User: The target is a DUF2203 domain-containing protein from Acidobacteriota: MGRIFTLDEARALMPQVKAVTEPVYTLAASLAEELSQAEDAKDEARAEDLRDRLQVLVRTWQQSMQDLEADVKGLWLVDFDSGDGYWCWAYPEESLDHWHSYEGGFRSRVPADQRPGVQA

The starting nanobody, numbered sequentially along its chain, is: EVQLVESGGGLVQPGRSLTLSCAASGFTSSNYVMGWYRQAPGKQRELVAAIIRDVTFYIDSVRGRFTISRDNAKNSIYLQMNSLRPEDTALYYCARYGYDESRGRSKLYWGQGTQVTVSS

Predicted complex (target, then binder):
């Protein structure tokens, strides 16, 4: 149960998707680097704090994508239900240009104009 | 139209506190990633703190001293700066993250900045 999007409808949300995803990705990468340093230094209290903060950040991103009625199955992947599969975007791609079937998943995606069963 | 107006800067002695304010108009701030950046003389603008929904992030040099917060009723964000140091001297900018669909790239919306000078 969720919203079905045309490609144009999903593309219209991409500015907001990117406006949240880019800064979240940057912050998550920074926290992950600090975590690696804390683990190398065996600073367990700092490492636990960083793991918790990273988990909260990722969960916040997921909630923001869900508010746009998108599905998020993995970092940093955003899917919009097309009625027969998903319009699929992955950070840092410039645009929403791919599709995959409900069955296939991210690695099976094709360019949106090559979506099976759509006559030109 | 997106507008961001910073205020609250000033000249203070080391160890003192200031609160910066950013009044937002033309958008609902709680729907966006917001942040504070600073630019010291001769240096590039750097992120200081960010807020995503209710999750906050800080660079290491200010963590524990600065607190970013959001007041949805006033459509505003704040930066509480405690234990100020001379190296915190900079022009502080409020920023909103976004994406420019017409140009296909990230766009940050900035205010004009508010000067913070920490000097004995």

Expert: All structures and binding effects here are computational predictions, not experimental measurements.

User: The first step combines Y32P, R53Y and Y99D in the binder. Is that beneficial, detrimental or neutral?

Expert: Detrimental, by prediction, so the starting design remains the parent. There, binder Arg53 forms a salt bridge with target Asp67, Tyr99 hydrogen-bonds to target Lys18, and Tyr32 grazes target Gln16. The variant cannot be placed reliably, and no single swap can take the blame.

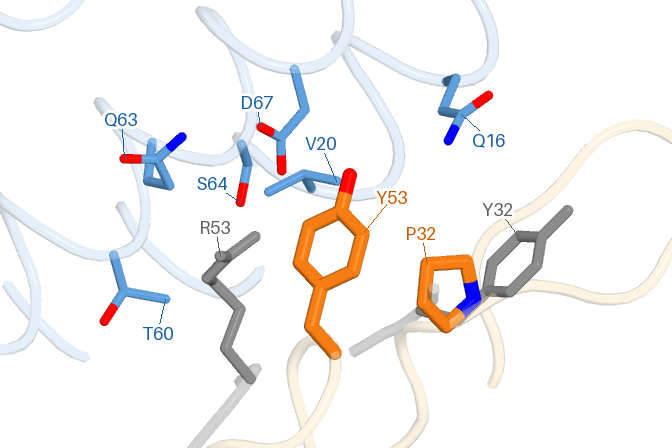
R53Y and Y32P near target Gln16, Val20, Gln63 and Asp67, with old side chains gray, new ones orange and target residues blue. Each close-up shows one of several predicted models, with close polar atoms joined by dashes; the description keeps to bonds found in a majority of the models.

User: Is the effect of R53E alone on affinity positive, negative or null?

Expert: Negative, as computed. Binder Arg53, in CDR2, lies against target Thr60 and Gln63 while pairing with Asp67. Glutamate yields no dependable binding geometry, plausibly because it turns that attraction into repulsion.

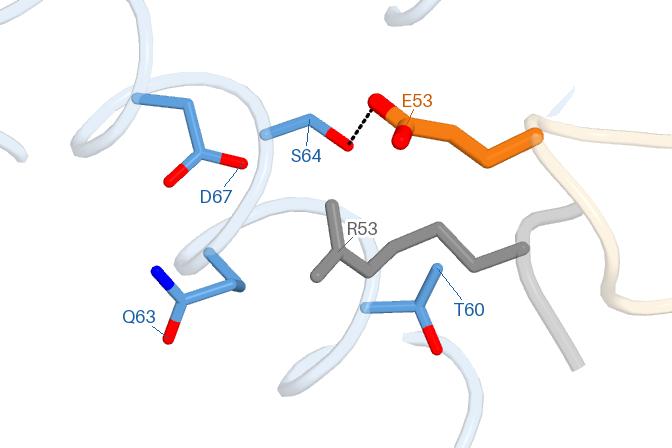
R53E beside target Thr60, Gln63, Ser64 and Asp67.

User: Is binding lost with E101L?

Expert: No, predicted binding is preserved at about the same level. Both glutamate and leucine at this CDR3 position rest against target Pro15, suggesting that the contact cares little about charge. The parent stays as it is.

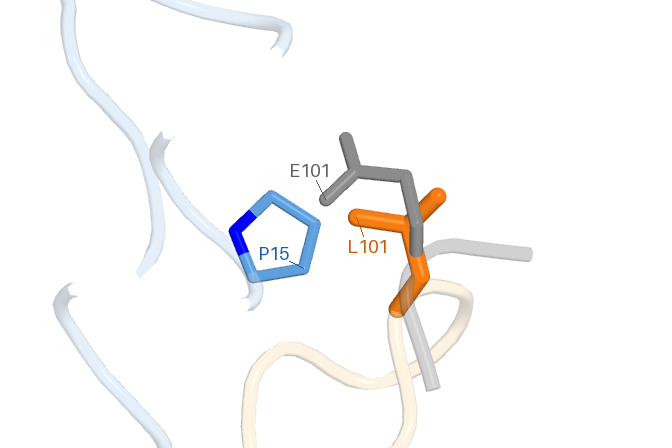
E101L next to target Pro15.

User: What happens to binding if we go with S29W, V33F and G104D?

Expert: It is predicted to improve greatly, and this becomes the parent. In CDR1, Phe33 keeps valine's contact with target Pro23 but not Val20. Position 29 has no stable contact before or after, and in CDR3, Gly104 only brushes target Glu94 while Asp104 finds no lasting partner.

The binder also repositions. Its Tyr32, Leu47 and Phe57 gain contacts with target Val20, Pro23 and Val56, respectively, while losses include its Asn31 backbone hydrogen bond to target Gln16. The larger ring at 33 may encourage this seating, but the three swaps share the credit.

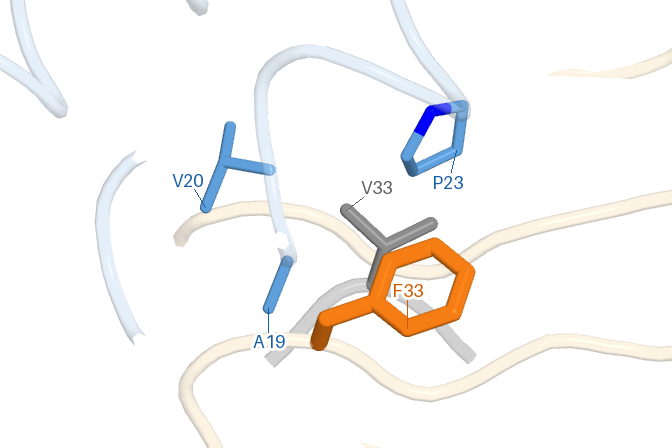
V33F with target Ala19, Val20 and Pro23.

User: Choose one label for F33L on this parent: beneficial, detrimental or neutral.

Expert: Detrimental, in the prediction. Leucine still meets target Pro23, but the binder moves. Its Trp29 picks up target Gln16, Val20 and Leu68, while its Leu47 leaves Pro23 and its Phe57 leaves Val56. Hydrophobicity alone seems insufficient at 33, so Phe33 stays.

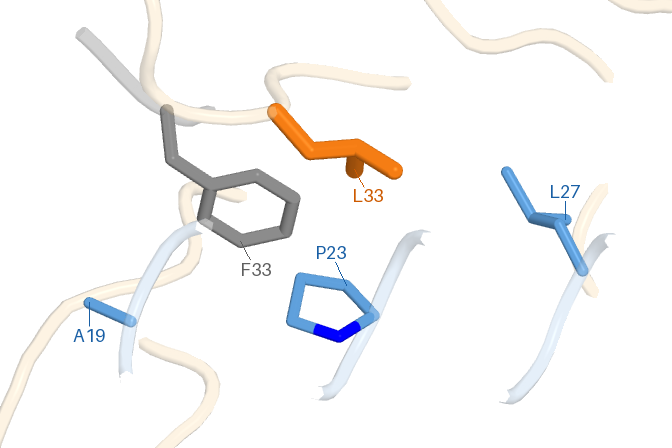
F33L with target Ala19, Pro23 and Leu27.

User: Taken together, do F33P, R53D and Y97L have a positive, negative or null effect?

Expert: Strongly negative for modelled affinity. In the parent, Phe33 sits on target Pro23, Arg53 bonds with target Gln63 and Asp67, and Tyr97 in CDR3 covers target Pro15, Gln16 and Ala19. No convincing complex emerges for the variant. Removing two rings and reversing a charge could all contribute.

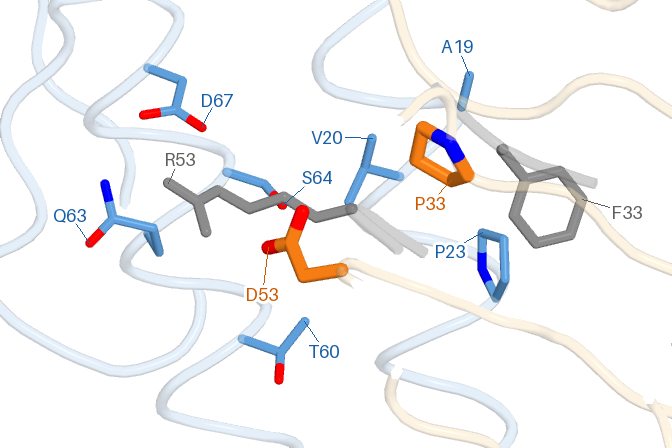
R53D and F33P among target Val20, Pro23, Gln63 and Asp67.

User: Is binding lost with F57Y?

Expert: Yes, predicted binding declines sharply. Phe57 in CDR2 nestles among target Leu27, Val56, Leu57 and Thr60, a largely nonpolar helical patch. Tyrosine keeps Leu27 and reaches Leu31, but gives up the rest as the binder shifts. The added hydroxyl probably fits poorly there, since it needs both room and a hydrogen-bond partner.

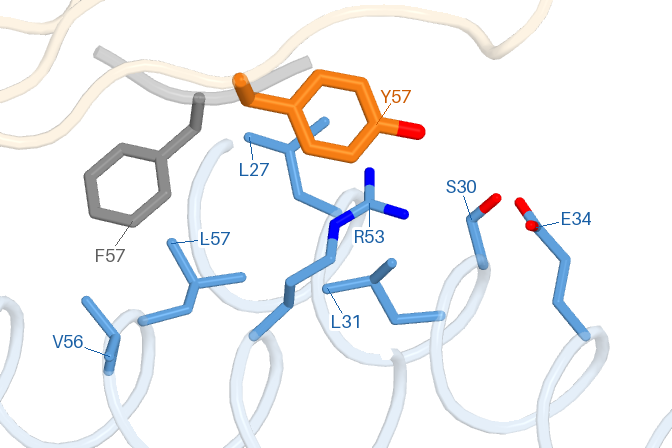
F57Y amid target Leu27, Leu31, Val56 and Leu57.

User: What happens if we go with R53K?

Expert: Nothing really; computed binding is roughly unchanged. Lysine lacks arginine's hydrogen bond to target Gln63, but still touches Gln63 and Ser64 and keeps the salt bridge to Asp67. This suggests that the positive charge matters more than that hydrogen bond. The parent keeps arginine.

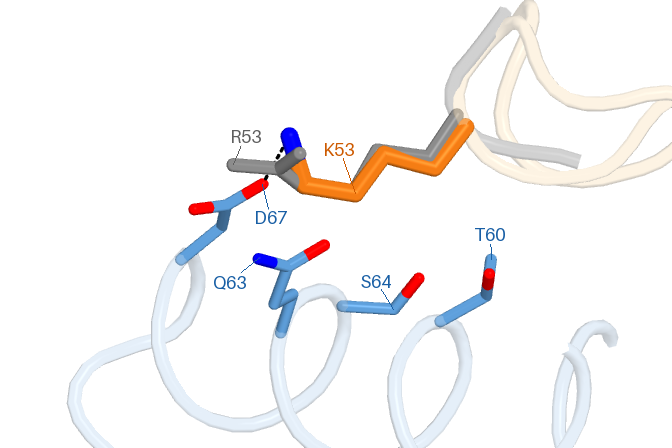
R53K facing target Thr60, Gln63, Ser64 and Asp67.

User: Which label fits F57N: beneficial, detrimental or neutral?

Expert: Detrimental, by a wide predicted margin. The variant has no trustworthy placement, so its contacts are unknown. A small polar amide is presumably a poor substitute for the ring lying against target Leu27, Val56 and Leu57.

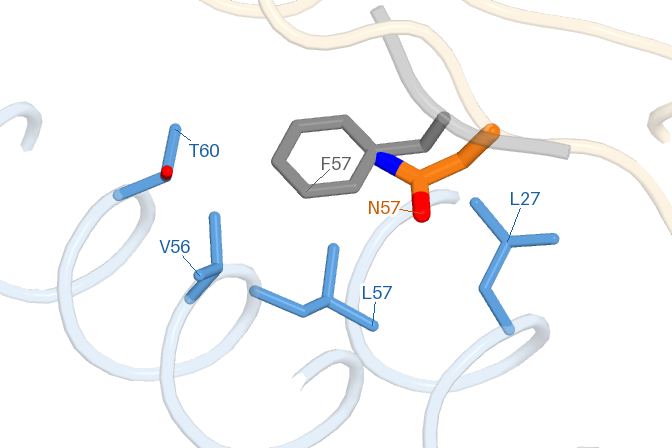
F57N with target Leu27, Val56, Leu57 and Thr60.

User: Is the combined effect of Y32P, I52L and R53E positive, negative or null?

Expert: Very negative, according to the prediction. Binder Pro32 retains target Val20 but loses Gln16, while Leu52 in CDR2 keeps target Thr60 and adds Val24. Binder Glu53 hydrogen-bonds to target Ser64, but puts a negative charge near Asp67 in place of the salt bridge. That repulsion is a likely contributor, though this step does not isolate it.

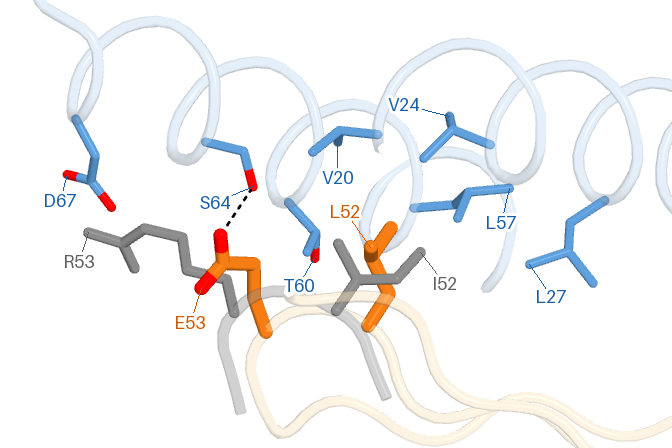
R53E and I52L near target Val24, Thr60, Ser64 and Asp67.

User: Does F57H cost any binding?

Expert: Yes, modelled binding falls steeply. Histidine still reaches target Leu27 and Leu57 but not Val56 or Thr60, and binder Tyr97 comes off target Pro15 and Gln16. A smaller, more polar ring apparently cannot fill this patch as phenylalanine does.

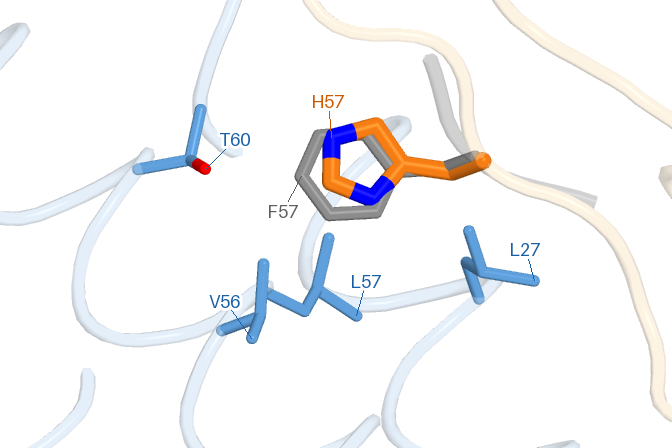
F57H against target Leu27, Val56, Leu57 and Thr60.

User: What happens to binding with R53T?

Expert: It is predicted to get much weaker. Threonine only skims target Thr60 and Ser64, and arginine's bonds to Gln63 and Asp67 disappear. Given that lysine is tolerated, this position seems to need a long side chain that carries a positive charge to target Asp67.

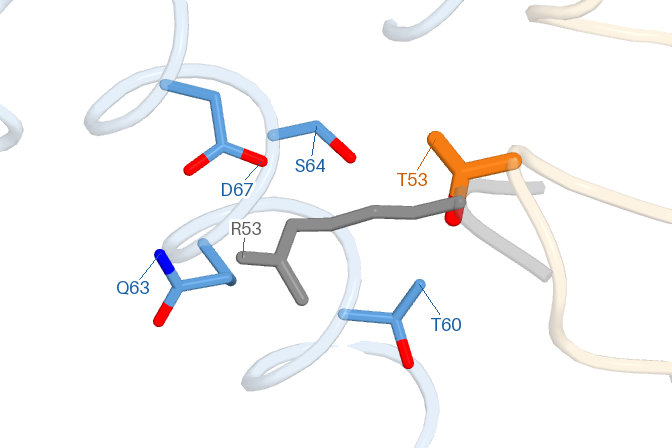
R53T beside target Thr60, Gln63, Ser64 and Asp67.

User: Would you call F33W beneficial, detrimental or neutral?

Expert: Highly detrimental, as modelled. Tryptophan keeps the contact with target Pro23, but the binder resettles, separating its Leu47 from Pro23 and its Phe57 from target Thr60. Since both smaller leucine and larger tryptophan fare worse, the shape of Phe33 may set how the rest of the interface seats.

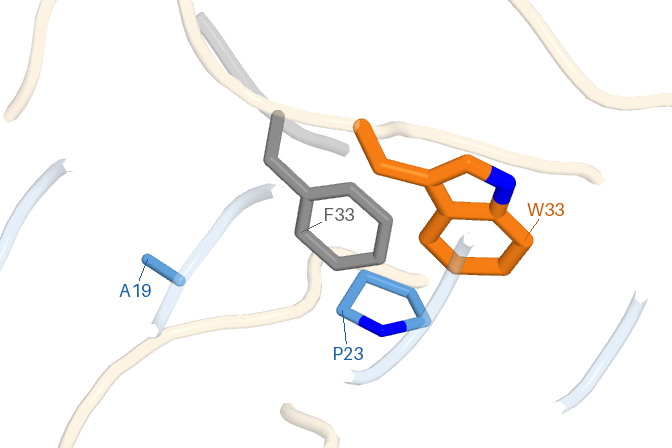
F33W by target Ala19 and Pro23.

User: Is the effect of F33L, R53S and Y97I on affinity positive, negative or null?

Expert: Negative, with a large computed drop and no reliable arrangement of the complex. The swaps replace the rings on target Pro23 and on Pro15, Gln16 and Ala19, and remove the charge facing target Asp67. F33L is already unfavorable alone, but the shares of the other two cannot be separated.

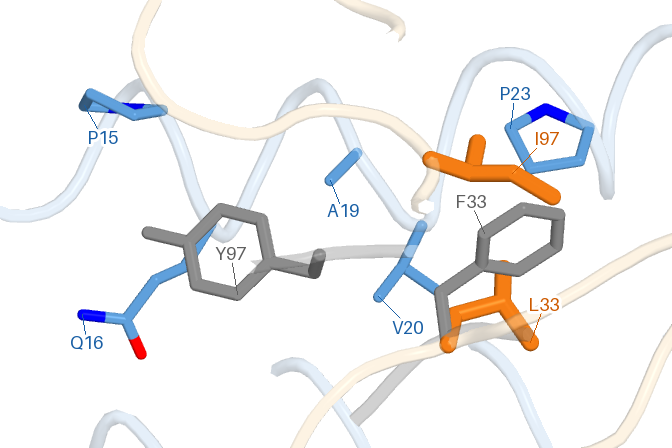
Y97I and F33L, with the variant overlaid on the parent's pose, near target Pro15, Gln16, Ala19 and Pro23.

User: Is binding lost with Y32S?

Expert: Yes, it is expected to decline a great deal. Tyr32 in CDR1 leans on target Gln16 and Val20, whereas serine makes no persistent contact. Both have a hydroxyl, so the ring's reach and surface are probably what count.

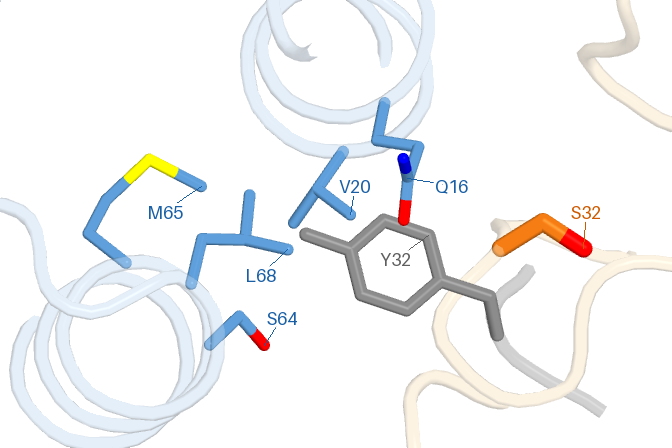
Y32S with target Gln16, Val20, Ser64, Met65 and Leu68.

User: What happens if we put R53E alone into the current parent?

Expert: Predicted binding gets far weaker. Arginine's bonds to target Gln63 and Asp67 give way to a variant with no credible docked position. As in the starting design, placing one acid opposite another is the likely problem.

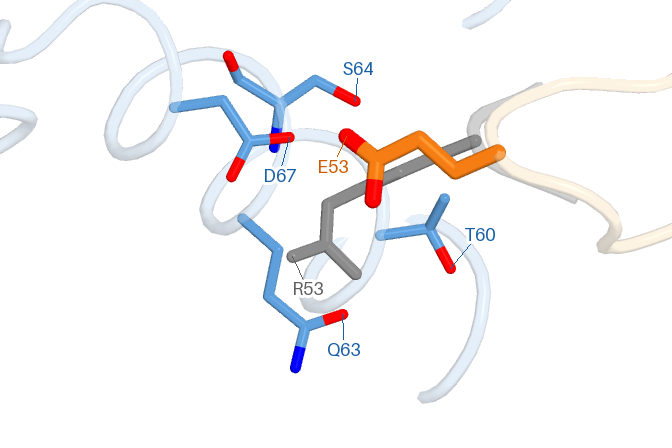
R53E, with the variant overlaid on the parent's pose, beside target Gln63, Ser64 and Asp67.

User: Choose one label for F33M, F57L and I59T together: beneficial, detrimental or neutral.

Expert: Detrimental, and heavily so in the prediction. Binder Met33 touches target Leu27 as well as Pro23, but binder Leu57 holds only target Leu27 and Leu57, losing Val56 and Thr60. In CDR2, Ile59 has only glancing contacts and Thr59 none that last. The binder shifts, perhaps because both phenylalanines are gone, though the individual effects are unresolved.

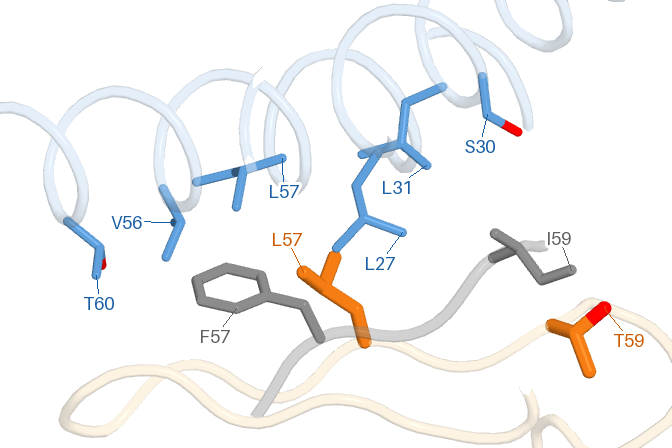
F57L and I59T near target Leu27, Ser30, Val56, Leu57 and Thr60.

User: Is the effect of Y99H positive, negative or null?

Expert: Positive for predicted affinity, so this becomes the parent. Tyr99 in CDR3 touches the target in the starting design, but has no stable contact going into this step, and neither does His99. The contacts do not explain the gain.

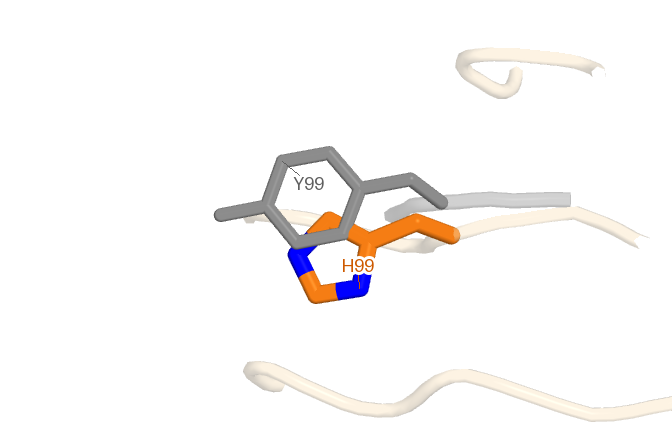
Y99H, with no target residue close enough to be drawn.

User: Which design comes out best overall?

Expert: The one carrying S29W, V33F, Y99H and G104D: EVQLVESGGGLVQPGRSLTLSCAASGFTWSNYFMGWYRQAPGKQRELVAAIIRDVTFYIDSVRGRFTISRDNAKNSIYLQMNSLRPEDTALYYCARYGHDESRDRSKLYWGQGTQVTVSS

It is predicted to bind far better than the starting design, with moderate confidence in the modelled interface.

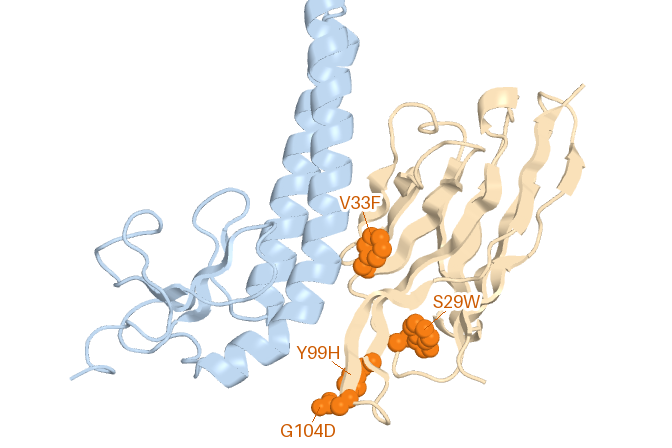
The whole final complex, with the target pale blue, the binder pale orange and side chains that differ from the start as orange spheres.

User: What does this target want from a binder?

Expert: The predictions favor well-fitted aromatic rings on the target's helices, together with a long, positive side chain at binder position 53, either arginine or lysine, facing target Asp67. Single swaps support phenylalanine at 57 for target Leu27, Val56, Leu57 and Thr60, phenylalanine at 33 for target Pro23, and tyrosine at 32 for target Gln16.

Binder Tyr97 and framework Leu47 add packing, while framework Asp60 forms salt bridges with target Arg46 and Arg53, and framework Arg63 with target Asp49. None of these is swapped alone, so their importance is less certain.

The predictions argue against acidic or short neutral residues at binder position 53, added polarity at 57, leucine or tryptophan at 33, and shrinking 32 to serine. Even exchanging one aromatic ring for another at 33 or 57 carries a large predicted cost.